User: The target is KLLA0F27390p from Kluyveromyces.

Target sequence: MSLNLAEMVPNAIGMIAFDDAGQIIEAVGIGKERKEDVLQLQQVELDQDGFGILEHDNVQVLIYKREDKTLAVYTHSSKSDE

Starting binder: NPSPREIAILIETLEMAADLYKILIRKIERAAPGDPAAERQVAANKRSLRIVQRLLREARRMARAQQ

All structures and outcomes here are computed predictions, with no experimental measurement behind them.

The first candidate carries the binder mutations T13W and M16K. T13 touches target M15, while M16 lies against target Y64, R66, K69, T70 and L71. How does it fare?

Reply: It is strongly disfavored by the calculation, so the starting design remains the incumbent. W13 reaches target A17, I25 and K69 through L71. K16 touches target K69 but sits near the positive R66, which loses its salt bridge to binder E15. Charge repulsion is a plausible cause, though neither mutation is isolated.

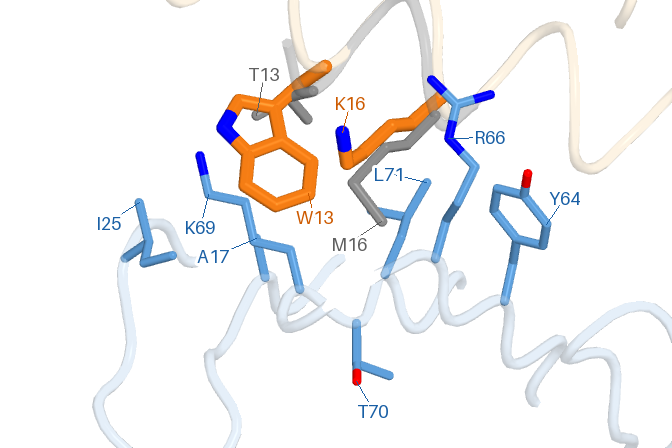
T13W and M16K near target I25, R66, K69 and L71, with old side chains gray, new ones orange and target residues blue. Here and below, any dashes link polar atoms that lie close in one sampled model; the text counts only contacts that most of the models share.

User: Binder I51 contacts target E7, M8 and P10. What does I51T do?

Reply: The predicted effect is neutral, and the incumbent stays. Threonine keeps only target P10, suggesting that isoleucine's other contacts contribute little.

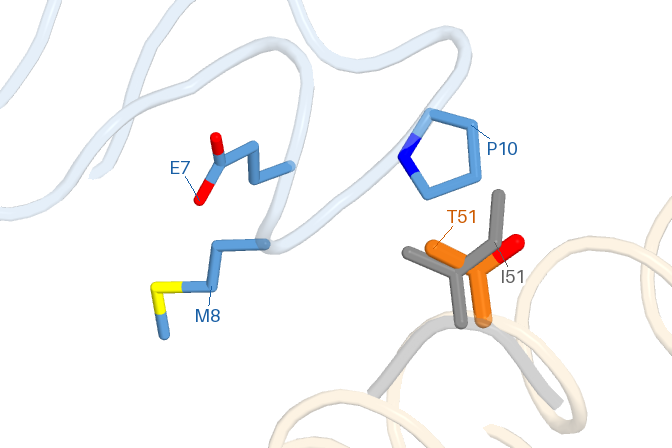
I51T beside target E7, M8 and P10.

User: What about M16Q alone, where methionine meets target Y64, R66 and K69 through L71?

Reply: It underperforms in silico and is dropped. Glutamine hydrogen-bonds to the backbone of target Y64 and K69, but binder E15 loses its salt bridge to target R66, and binder D19 its hydrogen bond to target Y64. The new polar bonds apparently cannot replace methionine's fit.

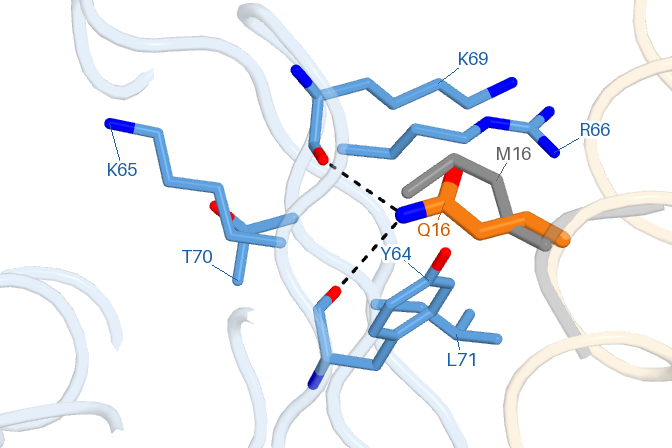
M16Q among target Y64, R66, K69 and L71.

User: Binder V52 only grazes target M8. How does V52E compare?

Reply: It comes out level with the incumbent and is not kept. Glutamate makes fuller contact with target M8, to no evident benefit.

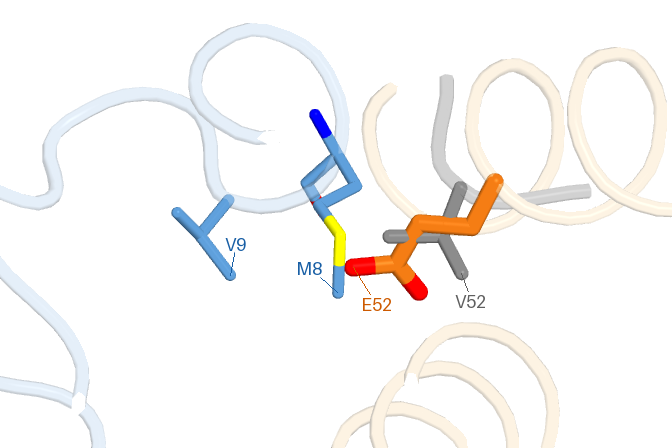
V52E near target M8 and V9.

User: M16F puts a ring where methionine touches target Y64, R66 and K69 through L71. What happens?

Reply: This candidate is less likely to bind, by the model, and is set aside. Phenylalanine retains those partners except T70, but binder T13 leaves target M15, and the E15 salt bridge and D19 hydrogen bond disappear again. A rigid ring may disturb neighbors that flexible methionine accommodates.

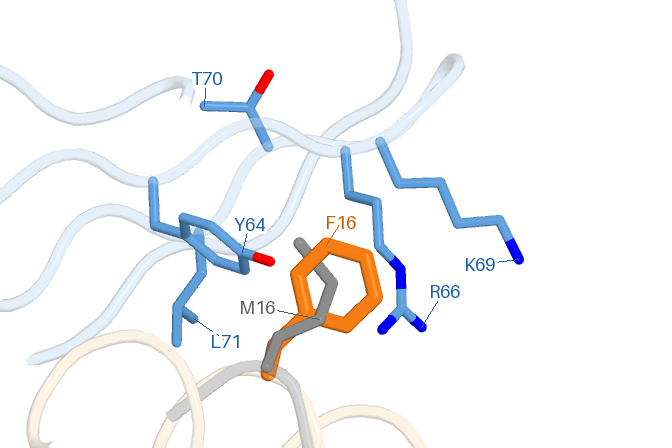
M16F among target Y64, R66, K69, T70 and L71.

User: Next are Y21Q and R40M together. Binder Y21 rests on target V9, and R40 brushes target E82.

Reply: The calculation shows no preference, so the incumbent stands. Q21 hydrogen-bonds to the backbone of target M8, while M40 has no stable partner. Binder T13 loses target M15, and binder L20 loses target L62 and Y64, so gains and losses may cancel.

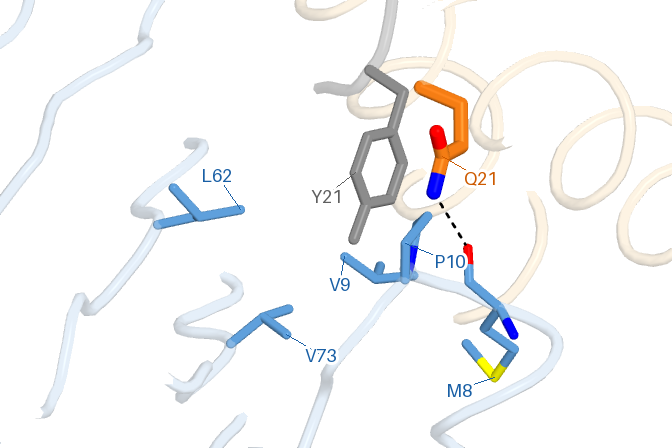
Y21Q beside target M8, V9 and P10.

User: And I51N, replacing the isoleucine against target E7, M8 and P10?

Reply: Predicted binding is essentially unchanged, and I51 stays. Asparagine touches only target M8. As with threonine, a smaller polar residue seems tolerable here.

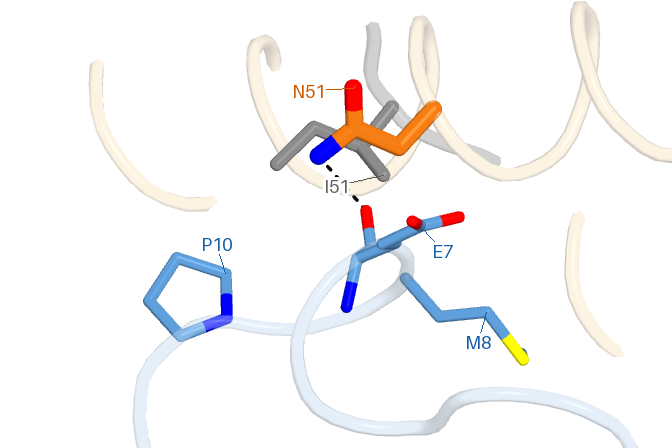
I51N beside target E7, M8 and P10.

User: Binder K27 forms salt bridges with target D47 and D49 and touches F51. What does K27D do?

Reply: It performs about as well in silico, without displacing the incumbent. D27 sits near the like-charged target D47, and binder I23 loses target D49. However, binder R54 gains a salt bridge to target E7 and binder L10 reaches target L5, which may compensate.

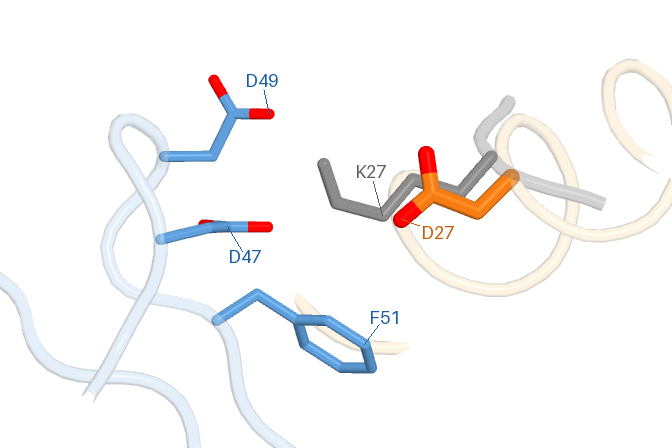
K27D near target D47, D49 and F51.

User: How about M16P with I51Y? M16 contacts target Y64, R66 and K69 through L71, and I51 contacts target E7, M8 and P10.

Reply: The predicted effect is strongly negative, and both are discarded. P16 keeps only target Y64, and Y51 only target E7. Binder Y21 gains hydrogen bonds to the target backbone, but binder L24 loses target F51 and L62. Proline probably distorts the first helix, although its share cannot be separated from tyrosine's.

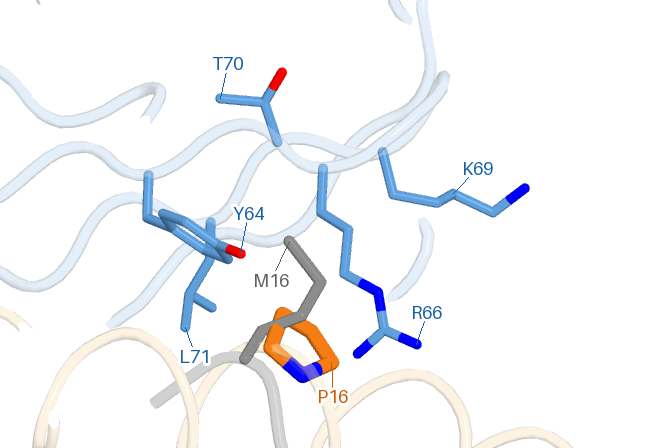
M16P among target Y64, R66, K69 and L71.

User: Another candidate combines A17N and L20R. A17 lightly touches target M8 and L71, and L20 nestles against target F51, L62 and Y64.

Reply: By the model, it is far less likely to bind than the incumbent. N17 hydrogen-bonds to the backbone of target M8 and touches L71, while R20 meets target F51, Y64 and V73. Binder D19 loses its hydrogen bond, and binder L24 loses target L62. Placing a charge in this hydrophobic patch is probably costly, though A17N may contribute.

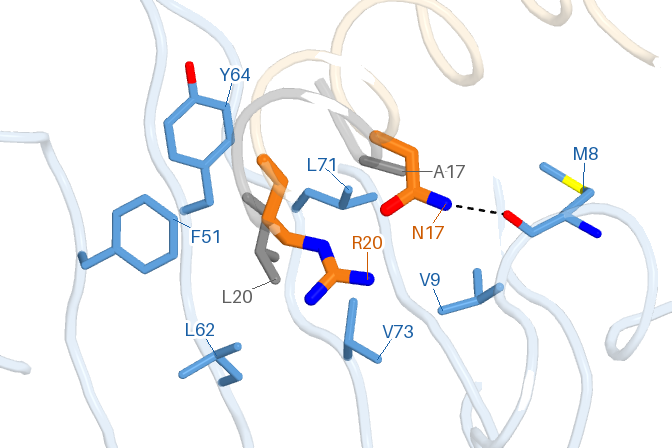
A17N and L20R near target M8, F51, L62, Y64 and L71.

User: Binder I23 lies against target D49, F51 and Y64. What follows from I23G?

Reply: It underperforms by a wide margin in silico, so I23 stays. Glycine hardly reaches target F51, binder M16 loses target Y64, and the binder's E15 salt bridge and D19 hydrogen bond vanish. Glycine likely leaves a gap and loosens the helix.

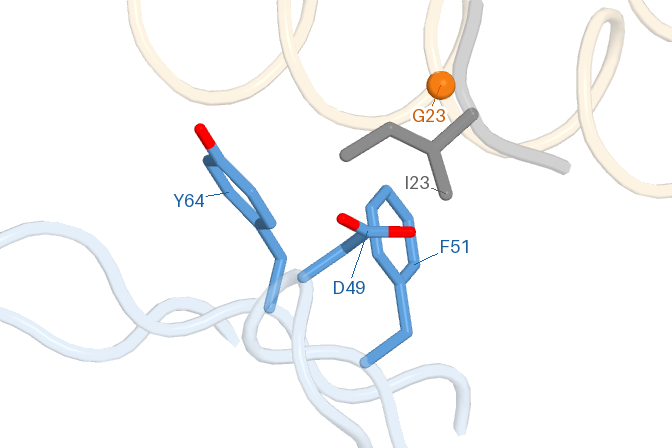
I23G beside target D49, F51 and Y64.

User: Binder E12 has a salt bridge with target K69. What about E12V?

Reply: It is neither favored nor disfavored, and is not adopted. Valine rests against target K69, while binder L24 loses target L62. The salt bridge appears replaceable.

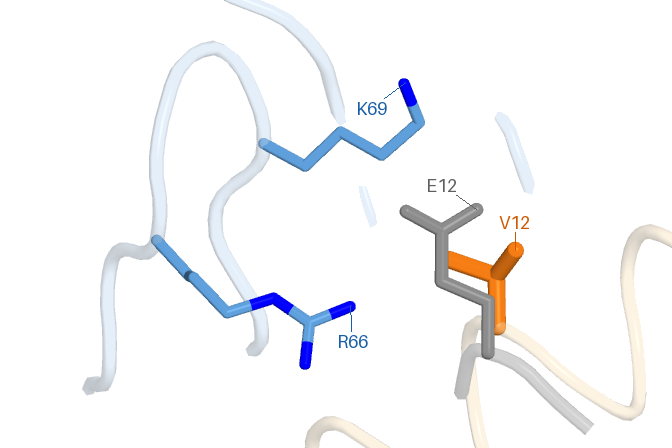
E12V near target R66 and K69.

User: And E12L, replacing the same partner of target K69?

Reply: This one is favored by the calculation and becomes the incumbent. Leucine also lies against target K69. Being longer than valine, it may cover lysine's hydrocarbon stem better, and it suits a helix better, but the contacts alone do not explain the difference.

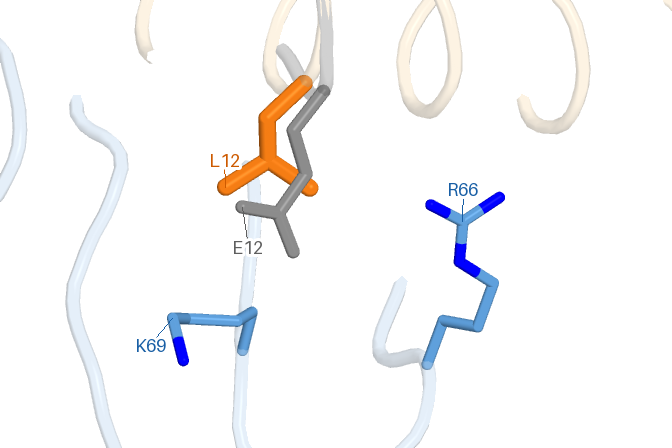
E12L near target R66 and K69.

User: With L12 in place, what does I28R do? Binder I28 has no consistent target contact.

Reply: The prediction hardly moves, and the incumbent holds. Arginine only skims target Q60, probably too lightly to matter.

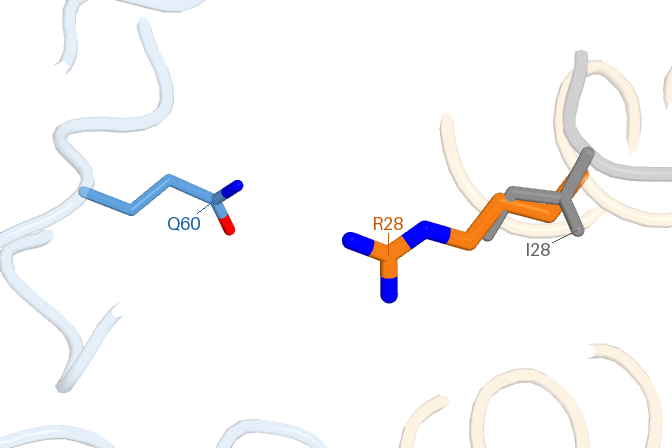
I28R near target Q60.

User: Consider E15F with D19F. Both original residues form salt bridges with target R66, and D19 also touches and hydrogen-bonds to target Y64.

Reply: The calculation heavily disfavors the pair, and neither is kept. The model cannot place this binder reliably, so its new contacts are unknown. Removing both acidic partners of target R66 may be responsible, as may the added bulk.

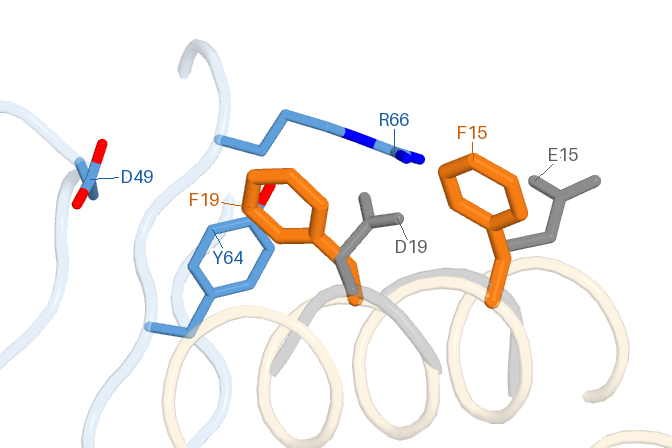
E15F and D19F, laid onto the incumbent's pose, near target D49, Y64 and R66.

User: What about L10M with Y21N? L10 contacts target L3, and Y21 contacts target V9.

Reply: The candidate outperforms in silico and becomes the incumbent, carrying both mutations alongside E12L. M10 touches target M1, and N21 hydrogen-bonds to the backbone of target M8. Binder L14 gains target M8, and binder A44 and N45 gain target P10, while binder L20 loses target Y64. A closer fit around the target's N-terminal segment may help. Neither mutation can take sole credit, and Q21 makes the same kind of bond in a neutral candidate.

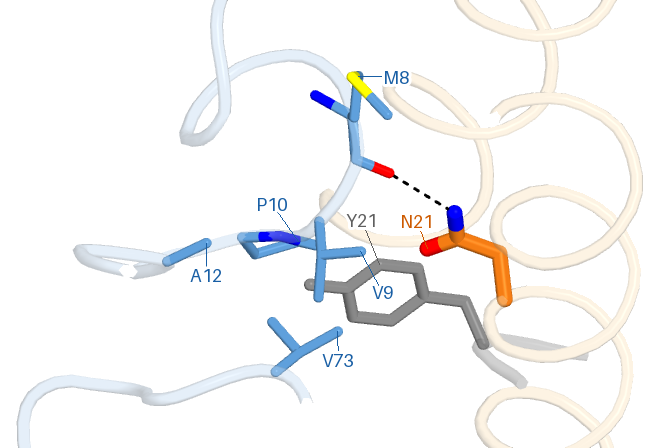
Y21N beside target M8, V9 and P10.

User: Binder T13 still touches target M15. How does T13Y fare?

Reply: Its predicted effect is negative, so threonine remains. Tyrosine gives up target M15 and only grazes E26 and L71, while binder M62 loses target M1. Together with the T13W candidate, this suggests that large rings fit poorly here.

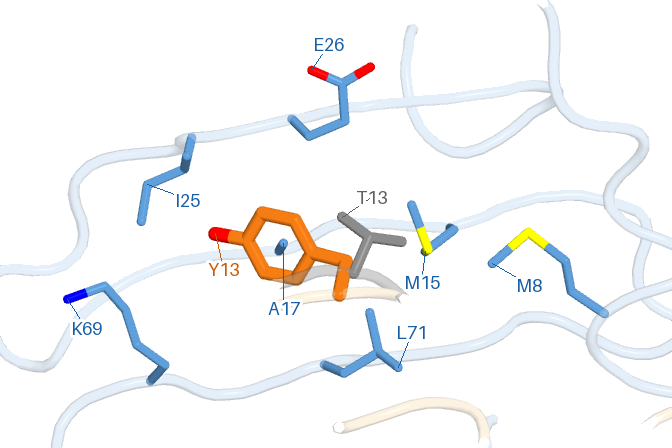
T13Y near target M15, E26 and L71.

User: Next come L24Y and M62I. In the incumbent, L24 touches target F51 and M62 touches target M1.

Reply: The model finds it about equally likely to bind, and neither mutation is retained. Y24 contacts target F51, I53 and L62 and hydrogen-bonds to Q60, while I62 scarcely reaches target M1. Binder L20 trades target V73 for Y64. The changes may offset each other, or each may matter little.

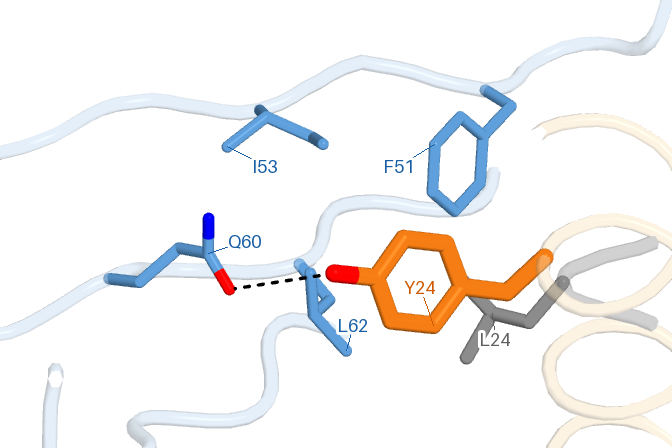
L24Y among target F51, I53, Q60 and L62.

User: Binder D19 touches and hydrogen-bonds to target Y64 and pairs with R66. What does D19E do?

Reply: It ties with the incumbent in silico, and D19 stays. Glutamate still touches target Y64 but makes neither polar bond. Those bonds seem dispensable, at least while the negative charge remains.

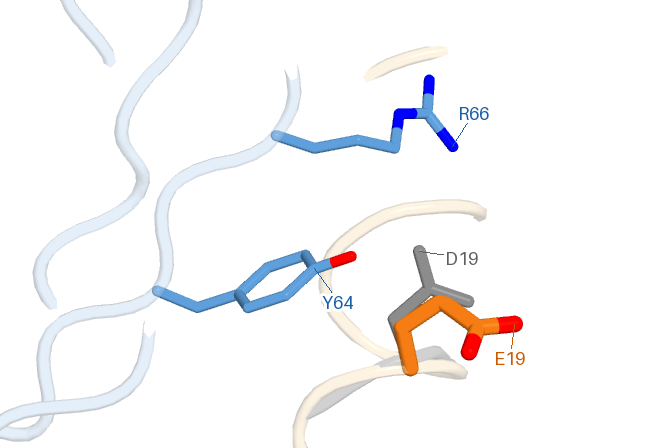
D19E beside target Y64 and R66.

User: Which design is best overall, and what does this target want from a binder?

Reply: The best carries L10M, E12L and Y21N. The calculation strongly favors it over the start, and its interface is predicted with confidence.

Final binder: NPSPREIAIMILTLEMAADLNKILIRKIERAAPGDPAAERQVAANKRSLRIVQRLLREARRMARAQQ

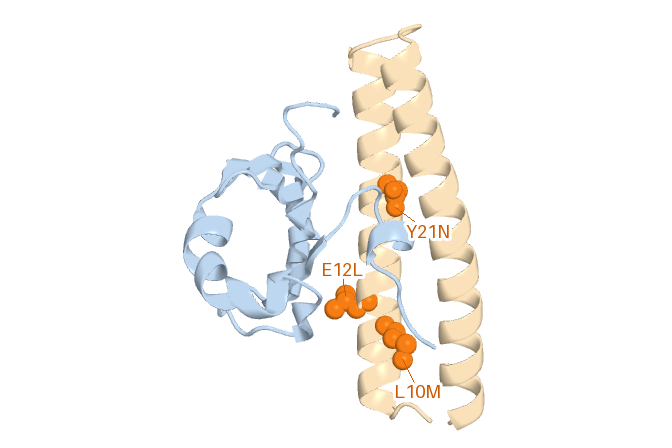
The final complex, with the target pale blue, the binder pale orange, and L10M, E12L and Y21N as orange spheres.

The predictions favor a hydrophobic core on the binder's first helix: flexible M16 against target Y64, R66 and K69 through L71, L20 against target V9, F51, L62 and V73, and I23 against target D49, F51 and Y64. Beside it, they favor a small T13 at target M15, leucine at binder position 12 against target K69, and probably acidic residues at 15 and 19 near target R66. Binder M10 and N21 are favored as a pair, meeting target M1 and the M8 backbone.

The second helix also lines the target's N-terminal segment, but binder positions 51 and 52 tolerate polar replacements, and position 27 on the first helix tolerates a charge reversal. The predictions argue against glutamine or phenylalanine at binder position 16, tyrosine at 13 and glycine at 23. From paired mutations only, they also caution against lysine or proline at 16, tryptophan at 13, arginine at 20, and replacing both acids at 15 and 19 with aromatic rings.